# Nanobody mutants against a DUF1801 domain-containing protein

The target was a DUF1801 domain-containing protein from Actinomycetes.

Target sequence: MAETSTGLSATERAAVKQRAKELRDQEKAGKSREAGTAAVLEAIAKLGDDDRSLAEGLHRVVGEVAPQLVPKTYYGFPGYANDEGKVVLFLKPSSKFKERYATFTFEDRSTLDDGDIWAVAFAAHRWSPAVEKKVRELVKAATA

Starting nanobody (numbered sequentially, without an antibody scheme): EVQLVESGGGLVQAGGSLRLSCVASGITSNLYHMAWYRQPPGNERDWVATILRNMTLYADSVKGRFTVSRDNAKNTLYLQMNSLEPEDTATYYCWDDYDEIWGQGTLVTVSS

The predicted pose of the binder on its target:
Amino acid sequence: MAETSTGLSATERAAVKQRAKELRDQEKAGKSREAGTAAVLEAIAKLGDDDRSLAEGLHRVVGEVAPQLVPKTYYGFPGYANDEGKVVLFLKPSSKFKERYATFTFEDRSTLDDGDIWAVAFAAHRWSPAVEKKVRELVKAATA
Amino acid sequence: EVQLVESGGGLVQAGGSLRLSCVASGITSNLYHMAWYRQPPGNERDWVATILRNMTLYADSVKGRFTVSRDNAKNTLYLQMNSLEPEDTATYYCWDDYDEIWGQGTLVTVSS
């Protein structure tokens, strides 16, 4: 046990170890879309109902709107990477951190820039027609 | 473009010490979340150590023997390796988690 890690919670330490295993598995699989899809679907299957509805919806929307992105887990979360293998967006489930909402998060490679300030993270409770409409707009904008 | 260049690898006798360096260029994260990995001959790449903010985490196999640190003025990540064992023989890689990029690796060979 690391008794000096005042800046690293137990959750953060677990995430670091999870990431290490994830990177090893992804290196072994190479850039296989099939392997990335399997990993993302496995991650989705473990989620509770509301988080899973969001992840399933996102997976479908990305496949329809930005099919060039390759599914790829990011710290065990459902994510989607560009042709360089770098994650552009992912879903942070609410249950992982005991939060009241999940978050659609857009990384530095996304193209959501709008002036000098813009949103890159969007809270959601569950999938709905309104959420789908917004997510489609965001994914399209983030991958333009 | 972010680039990571490792150096400091070489041949060392068991029980010896070695310090690896990873010089970063084009970095946007100020070495905020960096890690060392190693790939023993014929094996998969294994995690060694992580530095996140000012905190460090180590694989059990190296805890107490290896120390990760950074010098932001030189954009350099270090891995101090003491009490080296033949099992530490590997190509050591620097990883920038923010930019998701690997260095080219530096070979460390520990002779018995």

All structures and binding outcomes here were computed predictions, and none was measured in an experiment.

## 1. T50F

With T50F, in CDR2, predicted affinity fell. The binder's Thr50 had rested against Val16 on a target helix, and the mutant could not be placed reliably on the target. A phenyl ring was probably too bulky for a space that suited threonine. The starting design remained the baseline.

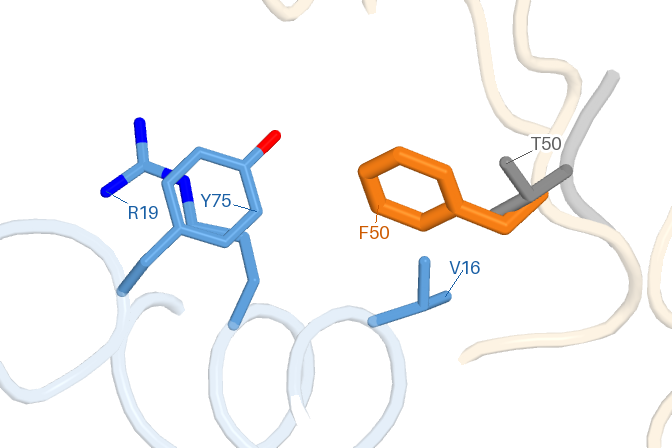
T50F near target Val16, Arg19 and Tyr75, with the old side chain in gray, the new one in orange and target residues in blue. Throughout, dashed lines are the polar contacts of just the one model drawn; some don't hold up in repeat predictions, and the text doesn't count them.

## 2. L57P/D97P

The L57P/D97P mutant came out behind in the prediction and was dropped. In the baseline, Leu57 of CDR2 lay against target Arg13 and Val16, while Asp97 of CDR3 formed a salt bridge with target Arg19 and a hydrogen bond to Tyr75. No dependable binding mode emerged for the mutant. Proline restricts the backbone and cannot replace a charged group, so either swap could have been responsible.

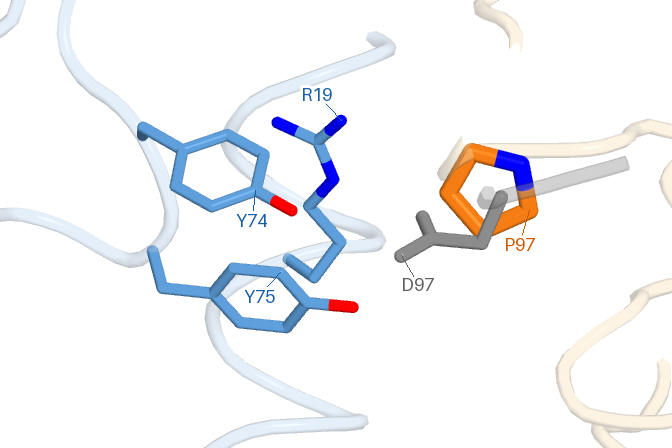
D97P laid onto the earlier design's pose, with target Arg19, Tyr74 and Tyr75.

## 3. D99S

Predicted affinity rose with D99S, in CDR3. The binder's Asp99 had made a backbone hydrogen bond to target Arg109, whereas Ser99 only grazed Lys86 and Arg109. These contacts did not explain the gain, though removing a negative charge near the target's acidic Glu107 and Asp108 may have helped. The mutant became the baseline.

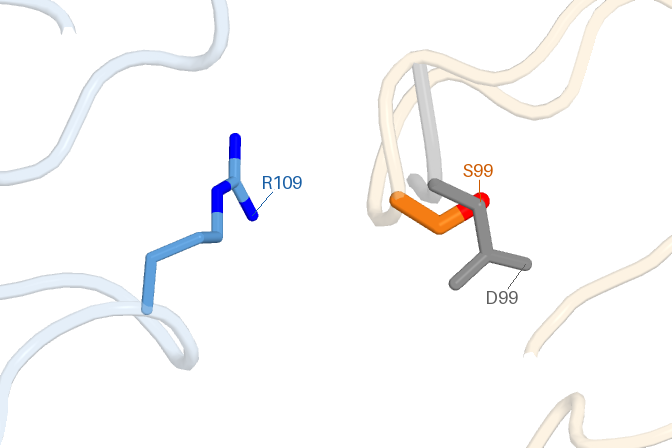
D99S beside target Arg109.

## 4. L52K

The CDR2 swap L52K left predicted affinity about where it was. Leu52 had touched target Leu8, and Lys52 instead formed a salt bridge with target Glu12, which the binder's Arg53 gave up. Elsewhere, binder Tyr58 and Asp60 gained polar contacts with target Arg13, and Glu100 with target Lys86, while Trp47 lost its packing against target Lys17 and Ala20. Gains and losses apparently cancelled, and Leu52 was kept.

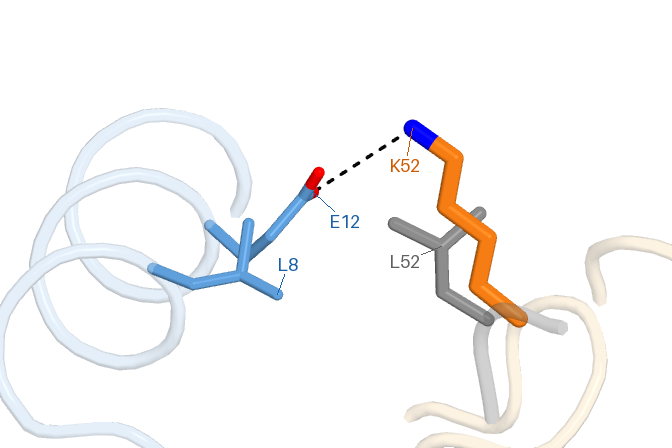
L52K with target Leu8 and Glu12.

## 5. M55H

The M55H mutant, also in CDR2, was expected to be a stronger binder. Met55 had lain along target Thr6, Gly7 and Leu8, and His55 kept the contacts with Gly7 and Leu8. Binder Asp46 lost its salt bridge to target Arg24, and Tyr98 its backbone hydrogen bond to target Arg109. A compact ring may have suited the exposed backbone around the glycine, but the contacts alone did not account for the improvement. M55H joined D99S in the baseline.

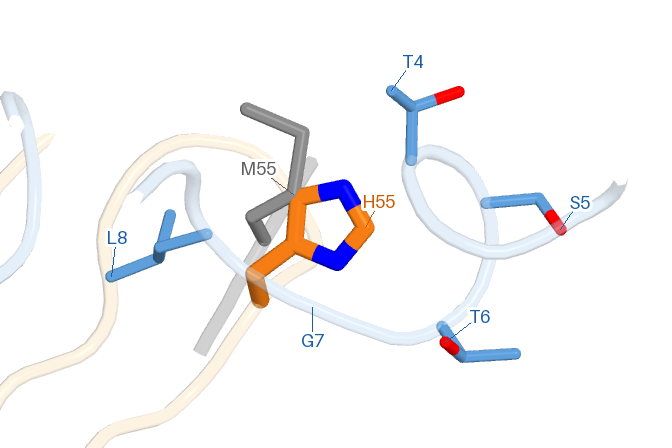
M55H alongside the target stretch from Thr4 to Leu8.

## 6. L57Y

L57Y decreased predicted affinity. Tyr57 retained leucine's contacts with target Arg13 and Val16, reached Ser9, and hydrogen-bonded to Glu12. Its CDR2 neighbors also picked up contacts with target Glu12 and Arg13, but binder Leu52 and His55 both came away from target Leu8. The larger ring seemed to shift the loop, trading hydrophobic packing for less useful polar contacts. The swap was not kept.

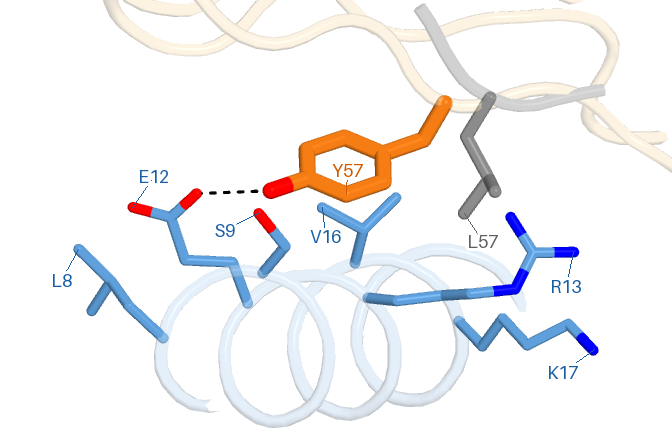
L57Y among target Leu8, Ser9, Glu12, Arg13 and Val16.

## 7. D97E

D97E came out level with the baseline in the prediction. Like aspartate, Glu97 formed a salt bridge with target Arg19 and a hydrogen bond to Tyr75. It also leaned against Arg19, and binder Asp46 regained its bridge to target Arg24. The carboxylate apparently mattered more than the length of the side chain carrying it. Asp97 stayed.

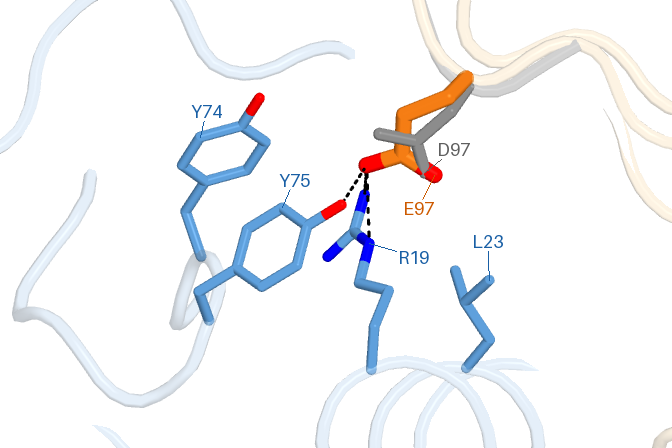
D97E with target Arg19, Leu23, Tyr74 and Tyr75.

## 8. L52M

With L52M, the nanobody was expected to be a weaker binder. Met52 sat against target Leu8 just as Leu52 had, so the contacts offered no explanation. Methionine is more flexible than leucine and may have cost more to hold in place, without the compensating salt bridge that lysine had found. The baseline was unchanged.

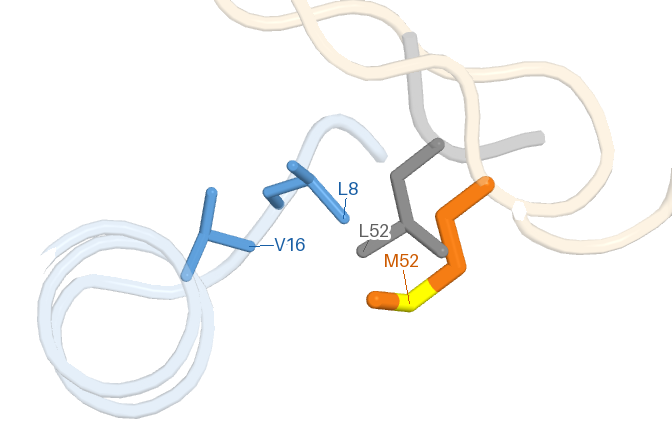
L52M near target Leu8 and Val16.

## 9. T56V/Y98K

The T56V/Y98K mutant came out ahead in the prediction. Position 56, in CDR2, had no consistent contact with the target as either residue. In CDR3, Tyr98 had only brushed target Arg109, whereas Lys98 formed a salt bridge with Glu107 and a backbone hydrogen bond to Arg109. Binder Leu52 also gained packing against target Glu12, and Leu57 against target Lys17.

The new charge pair was a plausible source of the gain, but neither swap was tried alone. Both were carried into the baseline.

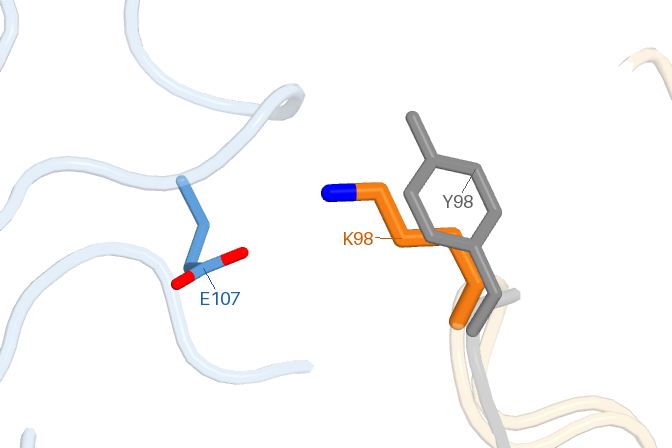
Y98K beside target Glu107.

## 10. L57W

Predicted affinity fell sharply with L57W. The binder's Leu57 had been nestled against Arg13, Val16 and Lys17 on one face of the target helix, and with tryptophan the complex could not be modelled with confidence. As with tyrosine, a large ring probably fitted poorly there. The swap was discarded.

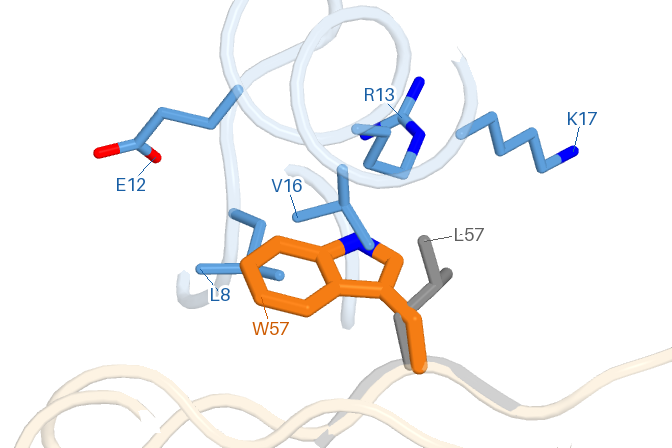
L57W laid onto the earlier design's pose, near target Arg13, Val16 and Lys17.

## 11. L57M/E100Q

L57M/E100Q made little difference to predicted affinity. Met57 preserved leucine's contacts on the target helix and extended to Leu8. In CDR3, Gln100 lost the salt bridges that Glu100 had made with target Arg19 and Arg109, but held on to Lys86 and the backbone of Val87 and added contacts with both. Binder Lys98 lost its backbone hydrogen bond to target Arg109. The added contacts may have offset these losses, and neither swap was adopted.

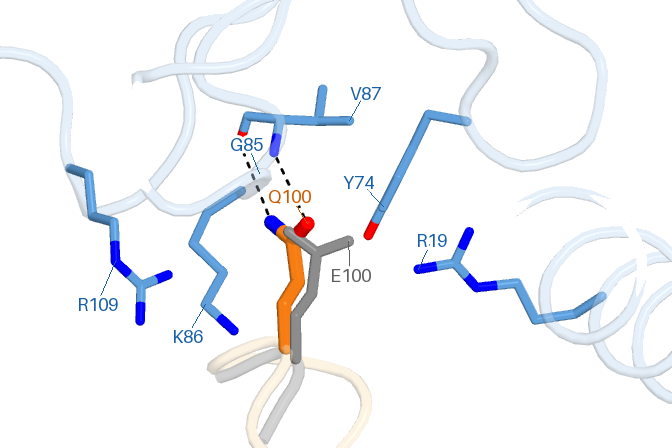
E100Q with target Arg19, Lys86, Val87 and Arg109.

## 12. L52Y/S99W

The L52Y/S99W mutant was expected to be a much weaker binder. Leu52 had packed against target Leu8 and Glu12, but Tyr52 hardly met either, and binder Arg53 lost its salt bridge to Glu12. Trp99 kept serine's backbone hydrogen bond to target Arg109 and added contact with Asp108. The lost contacts pointed toward CDR2, although the two swaps could not be judged separately. Both were dropped.

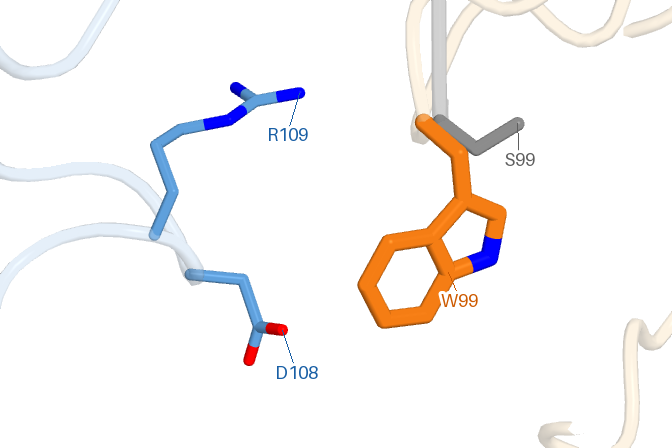
S99W next to target Asp108 and Arg109.

## 13. L31I/L57M

For L31I/L57M, predicted affinity held roughly steady. Position 31, in CDR1, made no lasting contact with the target before or after the swap. Met57 again covered target Arg13, Val16 and Lys17 and reached Leu8. Both conservative changes appeared to be tolerated, and the baseline stayed as it was.

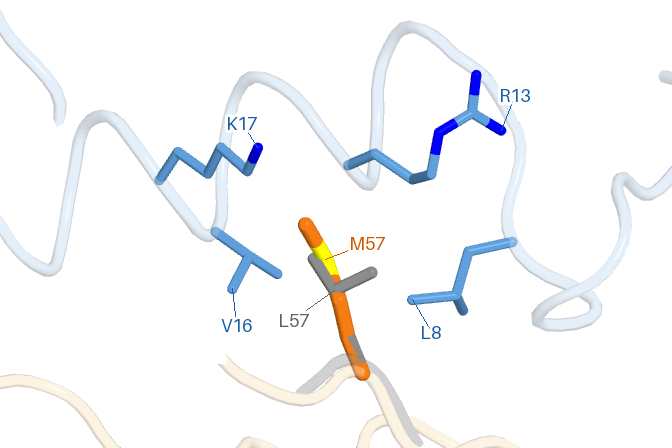
L57M with target Leu8, Arg13, Val16 and Lys17.

## 14. L57M

On its own, L57M came out about even in the prediction and was not kept. Met57 added target Leu8 to leucine's contacts, while binder Lys98 lost its backbone hydrogen bond to target Arg109. Methionine thus seemed a fair substitute for leucine here, which suggested that E100Q and L31I had also been close to neutral when paired with it.

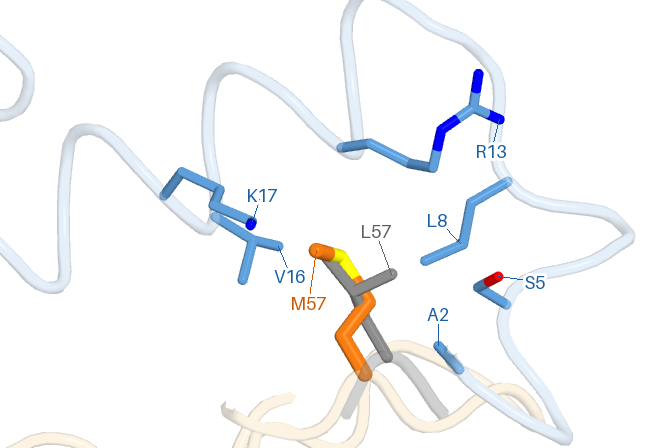
L57M shown with target Ala2, Ser5, Leu8, Arg13, Val16 and Lys17.

## 15. L57H

The L57H mutant came out far behind in the prediction. Where Leu57 had covered target Arg13, Val16 and Lys17, histidine gave no trustworthy arrangement of the two proteins. Histidine is much smaller than tryptophan, so ring shape or polarity probably counted as well as bulk. Leu57 was retained.

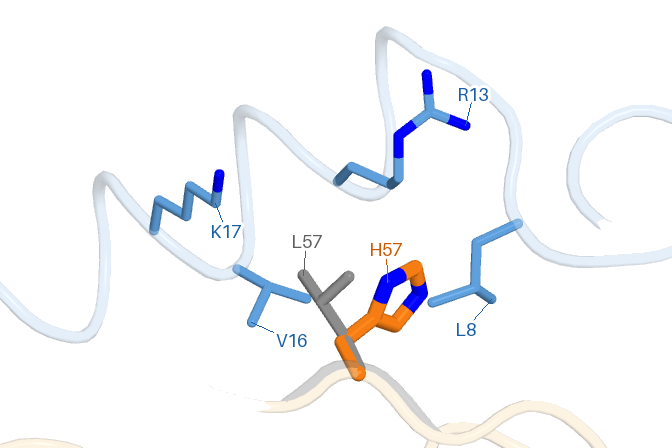
L57H laid onto the earlier design's pose, with target Leu8, Arg13, Val16 and Lys17.

## 16. S99D/E100Q

Predicted affinity was essentially unchanged by S99D/E100Q. Asp99 lacked serine's backbone hydrogen bond to target Arg109 and put a negative charge close to Asp108. Gln100 again gave up glutamate's salt bridges while staying on target Lys86 and Val87, and binder Lys98 lost its bond to Arg109. Binder Trp102, however, gained packing and a hydrogen bond with target Glu27, which may have compensated. Any cost of aspartate at position 99 therefore seemed to depend on its surroundings. Neither swap was carried forward.

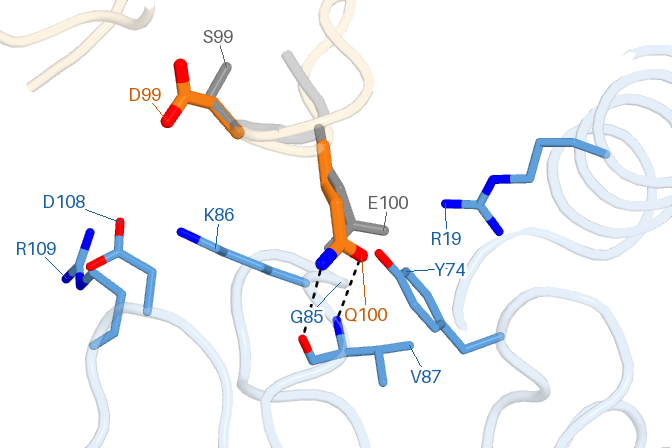
S99D/E100Q with target Arg19, Lys86, Val87, Asp108 and Arg109.

## 17. L57R

With L57R, predicted affinity decreased steeply. The mutant found no convincing position on the target, leaving no new contacts to compare. Arginine would have brought a positive charge between target Arg13 and Lys17 and removed leucine's hydrophobic cover from Val16, both likely penalties. The baseline was kept.

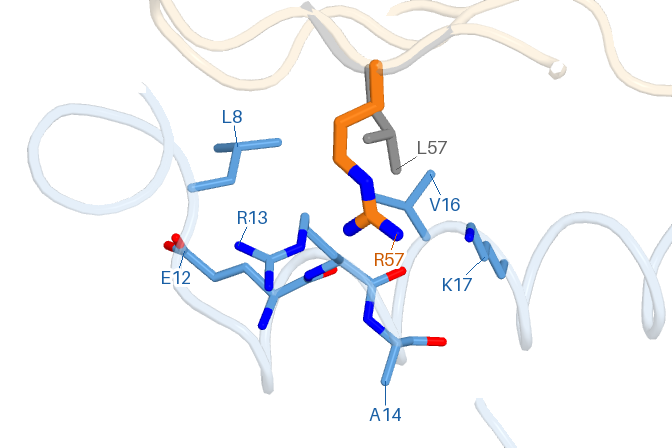
L57R laid onto the earlier design's pose, near target Glu12, Arg13, Val16 and Lys17.

## Final design

The best design carried M55H/T56V/Y98K/D99S. It was expected to be a much stronger binder than the starting nanobody, and its interface was modelled with moderate confidence.

Final sequence: EVQLVESGGGLVQAGGSLRLSCVASGITSNLYHMAWYRQPPGNERDWVATILRNHVLYADSVKGRFTVSRDNAKNTLYLQMNSLEPEDTATYYCWDDKSEIWGQGTLVTVSS

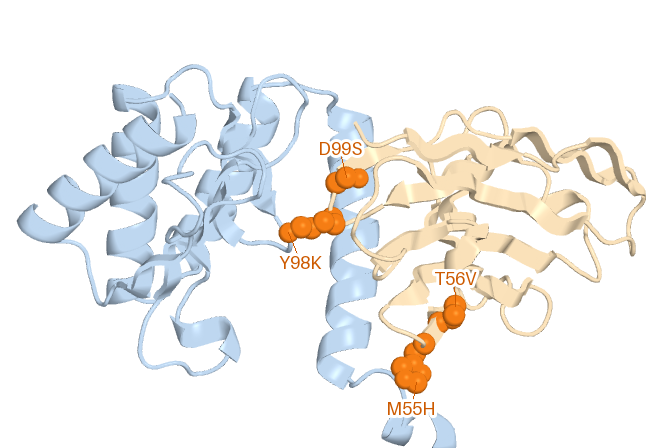
The whole final complex, with the target in pale blue, the binder in pale orange and the side chains that differ from the start as orange spheres.

## What the predictions favored against this target

The predictions favored a hydrophobic surface along the target helix. Binder Tyr37, Trp47, Thr50, Leu57 and Trp95 together covered target Val16, Ala20 and Leu23. Salt bridges flanked this patch, from binder Arg53 to target Glu12, Glu44 to target Arg24 and Lys28, and Arg45 to target Glu27. Of these binder positions, only 50 and 57 were varied.

In CDR2, position 57 did best with a medium-sized, nonaromatic hydrophobic residue, either leucine or methionine. Position 50 favored threonine over phenylalanine, and position 55 favored histidine over methionine beside target Gly7 and Leu8. Position 52 accepted leucine against target Leu8 or lysine paired with Glu12.

In CDR3, the favored pattern largely matched the target's charges: either acid at 97 for target Arg19 and Tyr75, lysine at 98 for Glu107 (tested only with Val56), and a small, neutral serine at 99 near Asp108. Position 100 could hold the backbone of target Val87 with glutamate or glutamine.

The predictions argued against rings or arginine at 57, phenylalanine at 50 and methionine at 52, as well as the pairs L57P/D97P and L52Y/S99W. Extra polar contacts were no reason to accept a swap that disturbed the hydrophobic packing of CDR2.